Nanobody edits at a mixed polar and nonpolar site on Helicobacter dihydroneopterin aldolase

The site studied on Helicobacter dihydroneopterin aldolase, an enzyme of folate synthesis, mixes valine, methionine, leucine and phenylalanine with lysines, acidic residues and a histidine across helices and adjoining loops. A binder must cover the nonpolar surface without stranding the polar groups, which lose their water on burial. A script edited a 126-residue nanobody against this site, making each mutant from the best design so far, called the working design. All structures and binding effects here were computed, and only experiments could confirm them.

Target sequence: MIFSIIIEKLEFETIIGILPLEREKTQKILVEGIFEYESQEFLDYVVLKDMIKNLFIKNQYLLLEDAIQDIAKHLKKHFSCLKSIEMSIKKLEILQDCIVGIKTKIIF

Starting nanobody: QVQLQESGGGLVMTGGSLRLSCAVSGRTDELDNMAWFRQAPGKEREFVSGMILDLDVTYSADSVKDRFTISRDKTKNTVYLQMNSLKPEDTAVYYCAAVGKDSPINGYRVRSYDYWGQGTQVTVSS

Folding the sequences together gives this model.
């Protein structure tokens, strides 16, 4: 049987982006996702959430596209039961007039 | 290449605490995950608590998550298991385990781990 873990409203401050200000100062990002897996194995959503947050904090990614791909690689390695990841990352503070981000789905 | 040595086991009363240590030697930069497992007499080896080393992310079995905490001191190449509120059912030989970066893993499974210590006995008495 296939289930999905839903993560909504995962907000934290991290170094992300290519602009000089972004390299020097943390900014708040919003991460949301749907993580599809087979029910034969336990998938701890606290571990999943902590991996995502700690990858951002440790790696200080440049591009959001690279961040999602790297996160997907690490999650699949640790959770071999993952079938797909649909994930969005938004920068909440970088623009005065809108919120920007990316979203993609990765099927393993 | 990688060697693991547990210490800190012993006899303790119900409700007491122990801290287990796992000294890591050899090529520690090759490791991805470390975990504690335990084996009670007549039972299979079972997962207790684990850590994804590069991320400092920890995870524990439901039966111990409120009582046991895994941690690491990078300067001493040592991983710890702090065990609080011990119960007689925690009586077991406790093993430290590790696996390298090149293996796909499920961090909860015995089969995912390549390196094992000799074990340390923990006995919780009434």
């Amino acid at each position: 049987m296939i289930f999905s873990i839903i993560i909504e409203k995962l907000e934290f401050e991290t170094i992300i982006g290519i602009l000089p200000l972004e390299r020097e100062k943390t900014q708040k990002i919003l991460v949301e996702g749907i993580f599809e897996y087979e029910s034969q194995e336990f998938l701890d959503y606290v571990v999943l959430k902590d991996m995502i947050k700690n990858l951002f904090i440790k790696n200080q990614y440049l591009l959001l596209e690279d961040a999602i791909q790297d996160i997907a690689k690490h999650l699949k390695k640790h959770f071999s039961c993952l079938k797909s990841i649909e994930m969005s990352i938004k920068k909440l503070e970088i623009l005065q007039d809108c919120i920007v981000g990316i979203k993609t789905k990765i099927i393993f | 290449q990688v060697q693991l040595q547990e210490s800190g086991g012993g006899l303790v009363m119900t409700g007491g605490s122990l801290r287990l240590s796992c000294a890591v030697s050899g090529r520690t930069d090759e490791l991805d995950n470390m975990a504690w497992f335990r084996q009670a007499p007549g039972k299979e080896r079972e997962f207790v608590s684990g850590m994804i080393l590069d991320l400092d992310v920890t995870y524990s079995a439901d039966s111990v998550k409120d009582r046991f905490t895994i941690s690491r001191d990078k300067t001493k190449n040592t991983v710890y298991l702090q065990m609080n509120s011990l119960k007689p059912e925690d009586t077991a030989v406790y093993y430290c385990a590790a696996v390298g970066k090149d293996s796909p893993i499920n961090g909860y499974r015995v089969r995912s781990y390549d390196y094992w210590g000799q074990g340390t006995q923990v006995t919780v008495s009434s």

Residues are numbered sequentially along each chain, without an antibody numbering scheme. Edits always refer to the nanobody, whose binding loops are CDR1, CDR2 and CDR3.

The first mutant, D54Y/V57A, changed CDR2, where the backbone of Asp54 hydrogen-bonded to target Lys58 and Val57 packed against target Asp50, Met51 and Asn54. Predicted affinity was much lower. No reliable binding arrangement emerged. Alanine probably covered too little of the helix, although the bulky tyrosine could also have been responsible.

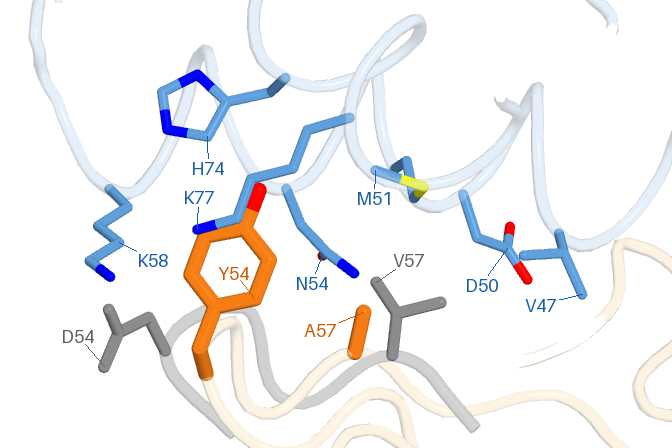
D54Y/V57A near target Asp50, Met51, Asn54 and Lys58, with old side chains in gray, new ones in orange and target residues in blue. Each close-up shows one of several predicted models, with close polar atoms joined by dashes; a bond that most other predictions lack is treated as absent in the text.

L53Y/V57Y put tyrosines in place of the same valine and of CDR2 Leu53, which had no consistent target contact. This mutant also had much lower predicted affinity and could not be placed with confidence. If position 57 was the cause, its space against the helix may suit a medium-sized aliphatic group better than a methyl or a ring.

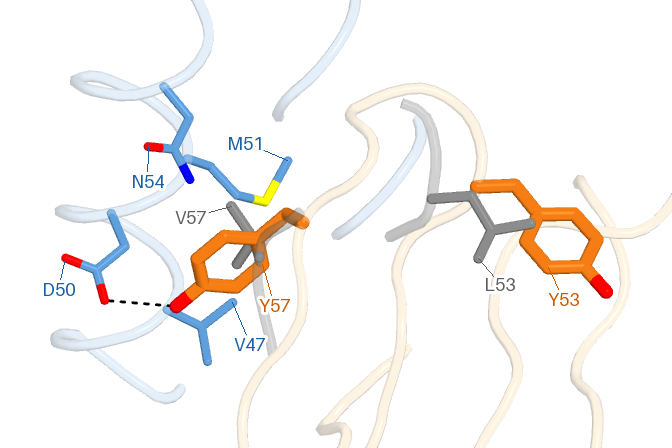
L53Y/V57Y, with target Val47, Asp50, Met51 and Asn54.

I52H/D54E lengthened the nanobody's acid beside target Lys58 and replaced Ile52, which rested on target Met51 and His78. Predicted affinity fell sharply, and the new contacts were uncertain. A polar imidazole may be a poor substitute for hydrocarbon against methionine, but the two edits were not separated.

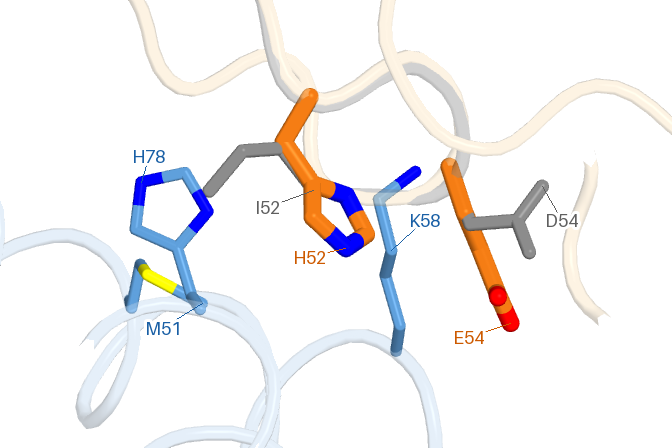
I52H/D54E, with target Met51, Lys58 and His78.

L53R/S103L combined an edit at the nanobody's non-contacting Leu53 with one at CDR3 Ser103, which only grazed target Lys77. The result was a much lower predicted affinity, without a dependable model of the complex. The original contacts do not explain so large a loss.

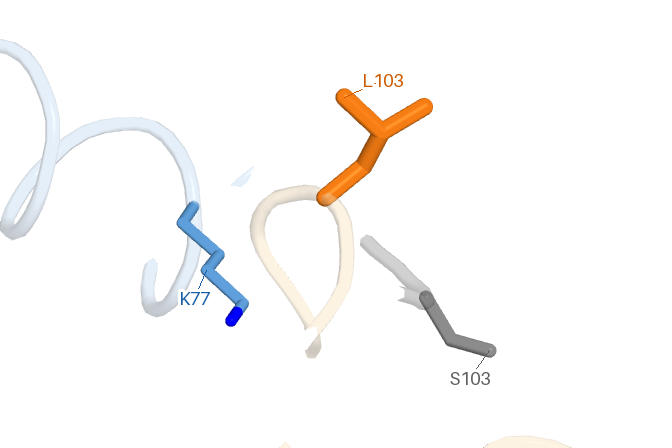
S103L near target Lys77, with the mutant overlaid on the working design's pose.

D54E/S103V revisited the nanobody's aspartate at target Lys58 and its serine near target Lys77. Predicted affinity was lower, and the binding geometry was unresolved. Valine lacks a hydroxyl and branches close to the backbone, so it may have disturbed CDR3, though the glutamate could not be excluded.

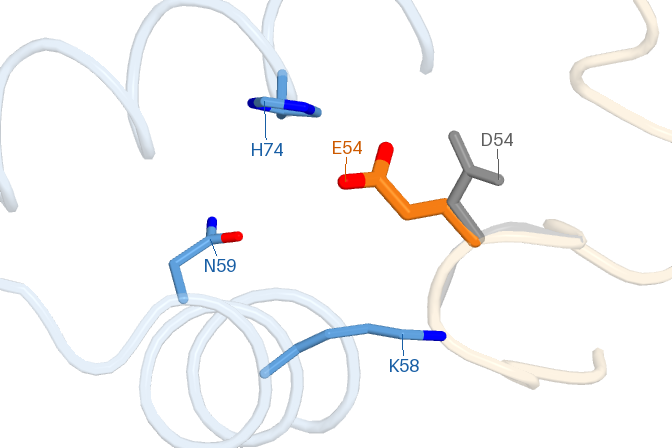
D54E near target Lys58, Asn59 and His74, overlaid on the working design's pose.

In Y59N/G107L, the edited residues were CDR2 Tyr59, which lay against target Val47 and His78, and CDR3 Gly107, which brushed that histidine. A large drop in predicted affinity followed, with no trustworthy placement. A small polar amide would be unlikely to cover the valine as an aromatic ring did. The leucine's own effect could not be read from this pair.

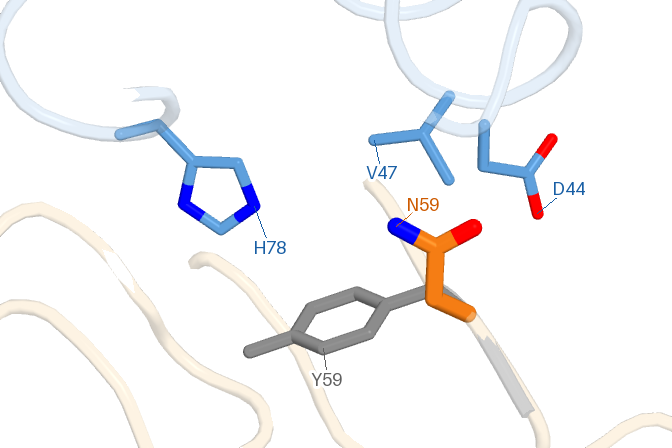
Y59N near target Asp44, Val47 and His78, overlaid on the working design's pose.

G100L/Y108R altered CDR3 at Gly100, which had no steady partner, and Tyr108, which packed against target Phe42. Predicted affinity came out lower, and no clear pose was found. Losing the contact between aromatic rings was a plausible cause, as was losing the backbone freedom of glycine.

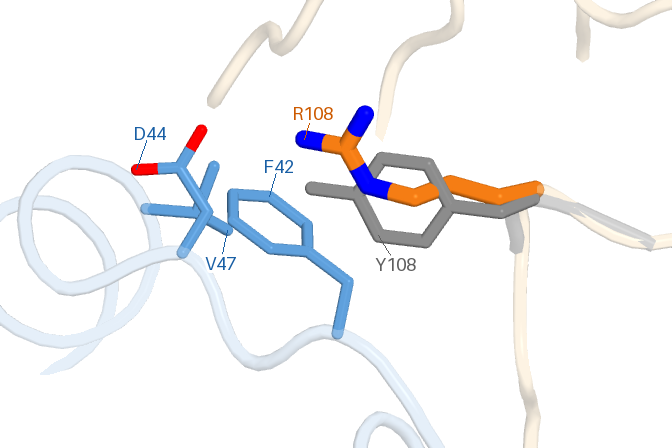
Y108R near target Phe42, Asp44 and Val47, overlaid on the working design's pose.

Y59T/S103Y took the nanobody's ring off target Val47 and His78 and introduced one at the serine bordering target Lys77. Predicted affinity was far lower, with the interface undefined. Like asparagine, threonine may have been too short to replace Tyr59, while the new tyrosine may have crowded CDR3.

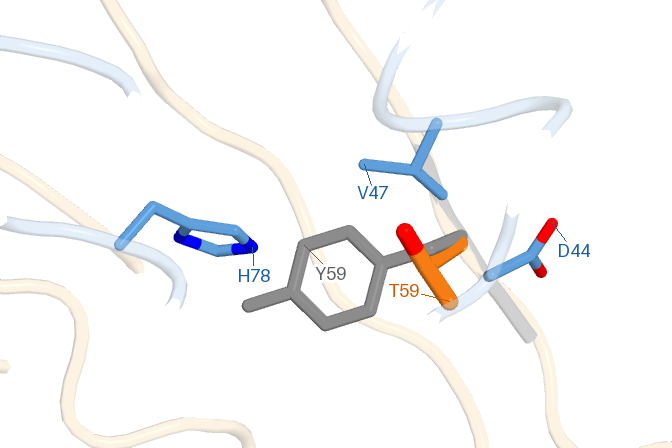
Y59T near target Asp44, Val47 and His78, overlaid on the working design's pose.

S103T/I105R edited that serine again, along with CDR3 Ile105, which lightly touched the target from Lys77 to Ser80. The mutant's predicted affinity was much lower, and its pose was unreliable. Arginine would have brought positive charge toward the target's lysine and removed a compact nonpolar group, either of which could be unfavorable.

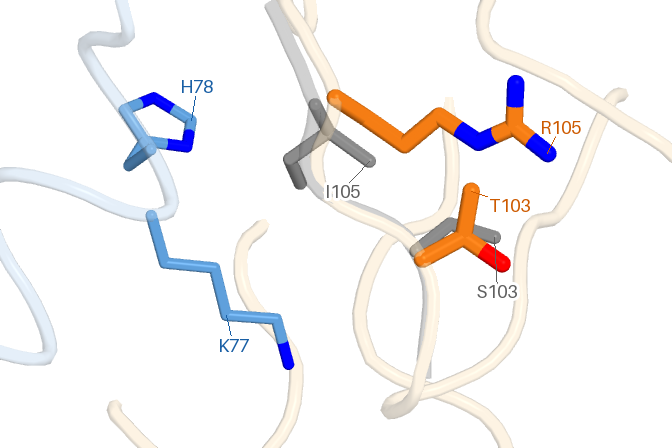
S103T/I105R near target Lys77 and His78, overlaid on the working design's pose.

D56S/Y59E changed CDR2 Asp56, in marginal contact with target Asn54, and the tyrosine covering target Val47 and His78. Again predicted affinity was much lower, and no contacts could be assigned with confidence. Every replacement of Tyr59 had removed the ring and accompanied a large loss, suggesting that the ring mattered, although each came with another edit.

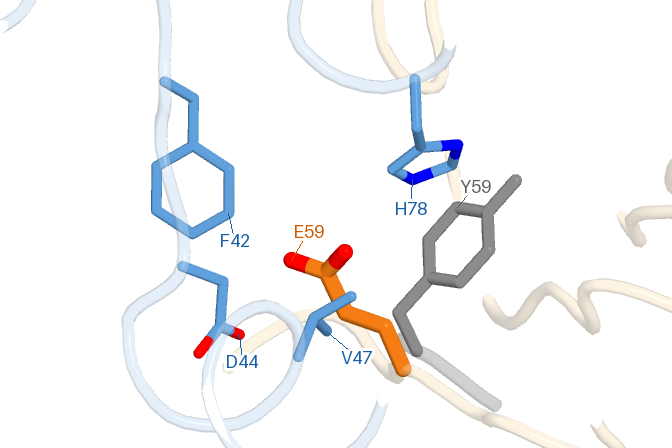
Y59E, with target Phe42, Asp44, Val47 and His78.

L55T/P104N replaced the nanobody's Leu55, which packed on target Met51 and Leu55 and hydrogen-bonded through its backbone to target Asn54, and its Pro104, which made no regular contact. Predicted affinity dropped steeply, leaving no credible pose. Threonine probably reached less of the nonpolar patch, and removing the proline may have loosened CDR3.

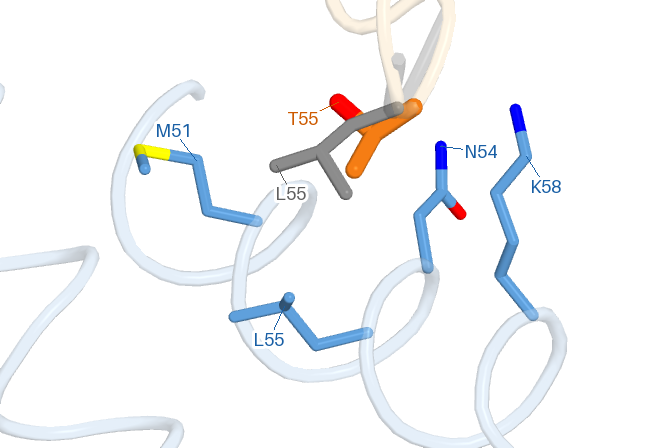
L55T near target Met51, Asn54, Leu55 and Lys58, overlaid on the working design's pose.

D54E/R109G paired the edit at the nanobody's backbone bond to target Lys58 with removal of the CDR3 Arg109 side chain, which skimmed target Glu41. Predicted affinity was essentially unchanged, and the starting nanobody remained the working design. Glu54 packed against the lysine in place of the hydrogen bond, while Gly109 had no steady contact. Glutamate thus appeared tolerable here, pointing to I52H and S103V as the likelier causes of the earlier D54E losses.

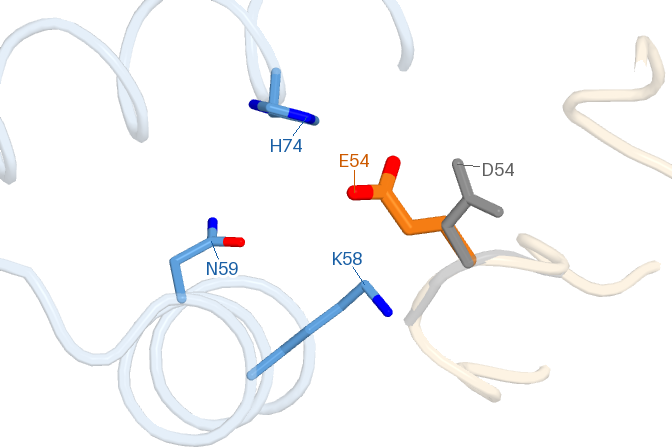
D54E, with target Lys58, Asn59 and His74.

G107L/R109E changed two CDR3 residues with only faint contacts, the glycine at target His78 and the arginine at target Glu41. Predicted affinity was higher, and this mutant became the working design. Leu107 packed against target His78 and Phe79, and CDR1 Asn33 gained a hydrogen bond to the histidine. Glu109 had no consistent partner, so added nonpolar packing was the likelier explanation, although neither edit was tested alone. The result also cast suspicion on Y59N in the earlier mutant containing G107L.

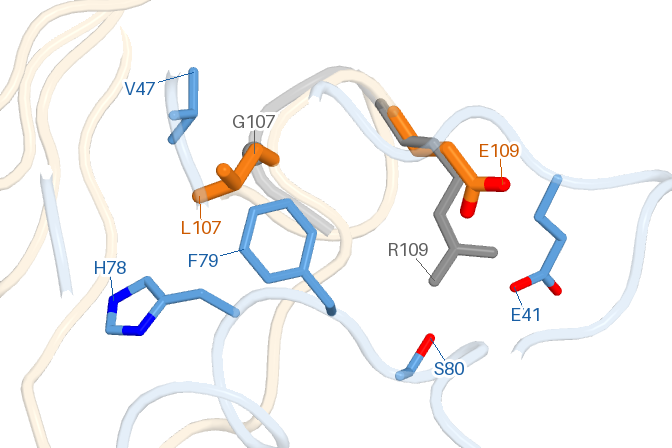
G107L/R109E, with target Glu41, Val47, His78, Phe79 and Ser80.

V57I/S112D enlarged the nanobody's valine on target Asp50, Met51 and Asn54 and put an acid at CDR3 Ser112, which had no stable contact. Predicted affinity was much higher, and both edits were carried forward. Ile57 kept the valine's partners, and Asp112 just reached target Ser80. Elsewhere, nanobody Asn33 and the backbone of Gly100 gained hydrogen bonds to target Lys77, and nanobody Ile105 gained a main-chain bond with target Phe79. Isoleucine may have filled the space that alanine left open without the bulk of tyrosine, but the gain could equally have come through the aspartate's effect on CDR3.

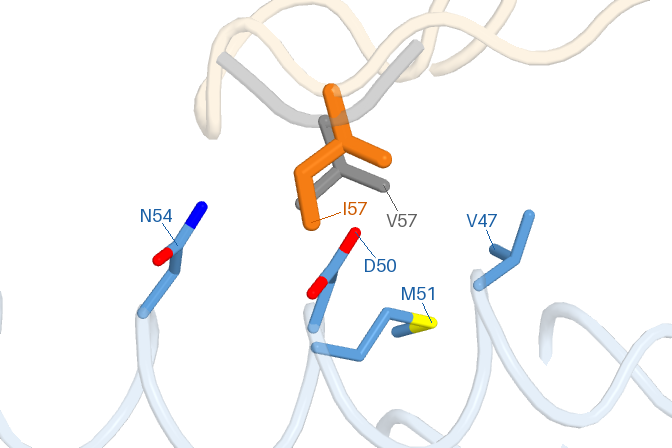
V57I, with target Val47, Asp50, Met51 and Asn54.

I105Y/N106K edited a now closely engaged stretch of CDR3. Ile105 paired its backbone with those of target Lys77, Phe79 and Ser80 and leaned on target His78. Asn106 packed on target Cys81 and hydrogen-bonded to the Ser80 side chain and the backbones of both residues. Predicted affinity was far lower than for the working design, with no convincing pose. Lysine cannot both donate and accept side-chain hydrogen bonds as asparagine does, and tyrosine may have pushed the backbones apart.

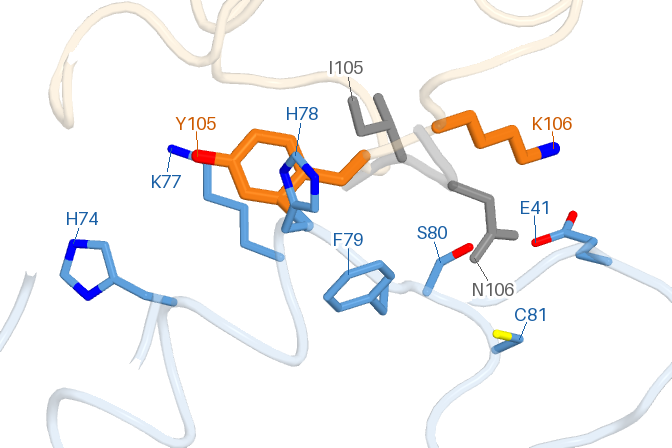
I105Y/N106K, with target Lys77, His78, Phe79, Ser80 and Cys81.

K101Y/N106H replaced the same asparagine at target Ser80 and Cys81, together with CDR3 Lys101, by then only weakly touching target Lys77. This too gave much lower predicted affinity and an indeterminate pose. Both replacements of Asn106 were larger than the original, suggesting a need for a compact amide, though neither was isolated.

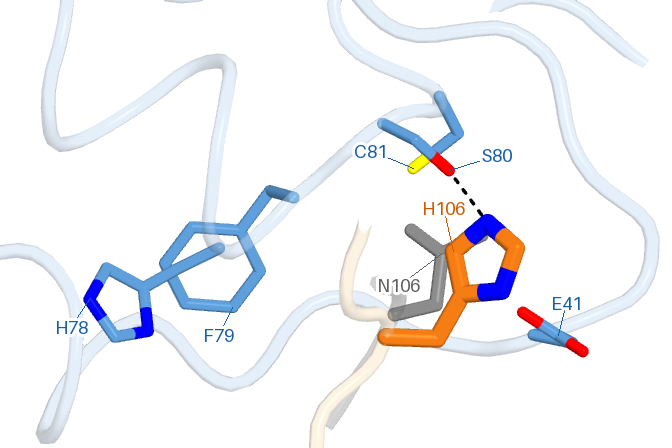
N106H, with target His78, Phe79, Ser80 and Cys81.

I52R/D112E exchanged the nanobody's isoleucine on target Met51 and His78 and lengthened its aspartate near target Ser80. Predicted affinity declined greatly, and the complex could not be modelled reliably. As with histidine, a polar group at position 52 probably suited the nonpolar contact poorly. A contribution from the glutamate remained possible.

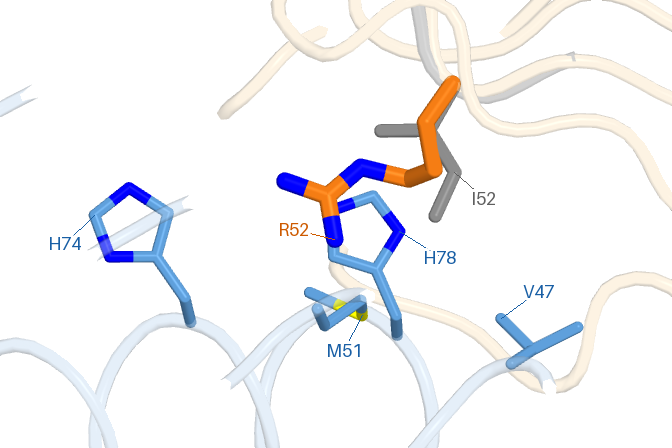
I52R near target Val47, Met51, His74 and His78, overlaid on the working design's pose.

I105E/L107P changed the CDR3 isoleucine paired with the target's backbone and the leucine that now packed on target Val47, His78 and Phe79. Predicted affinity was much lower. Glu105 kept only a glancing contact with target Ser80, and Pro107 packed on target His78 alone. In CDR1, Asp32 and Asn33 lost their hydrogen bonds to that histidine, and Asn33 also lost its bond to target Lys77. Regained contacts, from nanobody Tyr59 to the histidine and from the Lys101 backbone to the lysine, did not compensate. Reduced nonpolar packing and proline's backbone constraint may together have displaced the loop.

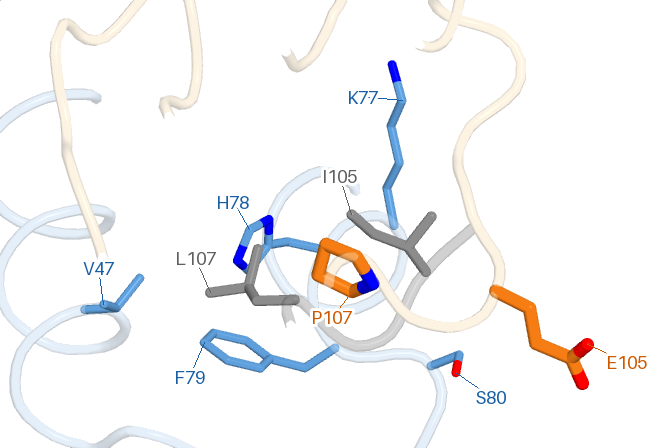
I105E/L107P, with target Val47, Lys77, His78, Phe79 and Ser80.

The best design overall carried V57I/G107L/R109E/S112D. Its predicted affinity was much higher than that of the starting nanobody, and its interface was modelled with moderate confidence.

Final nanobody: QVQLQESGGGLVMTGGSLRLSCAVSGRTDELDNMAWFRQAPGKEREFVSGMILDLDITYSADSVKDRFTISRDKTKNTVYLQMNSLKPEDTAVYYCAAVGKDSPINLYEVRDYDYWGQGTQVTVSS

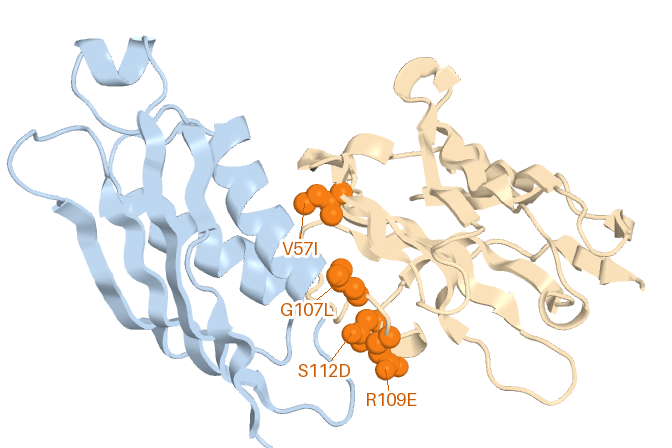
The final complex, with the target in pale blue, the nanobody in pale orange and side chains that differ from the start as orange spheres.

Although edits were only tested in pairs, the predictions favored aliphatic side chains around target Met51, supplied by nanobody Ile52, Leu55 and Ile57. They also favored nanobody Tyr59 over target Val47, Leu107 against target Val47, His78 and Phe79, and Tyr108 on target Phe42, with a hydrogen bond to target Asp44. The main polar anchor was the target segment from Lys77 to Cys81. Its lysine formed a salt bridge with nanobody Asp32 and hydrogen bonds with Asn33 and the CDR3 backbone, while nanobody Ile105 and Asn106 bonded to the segment's main chain.

Nanobody position 54 appeared to accept either acid, and position 109 tolerated varied side chains, although Glu109 ended up near the like charge of target Glu41. The predictions disfavored mutants with polar or charged residues at nanobody positions 52 and 55, alanine or tyrosine at 57, no ring at 59 or 108, or proline at 107. They likewise favored keeping the small Ser103, the aliphatic Ile105 and the amide of Asn106, where CDR3 lay close against the target.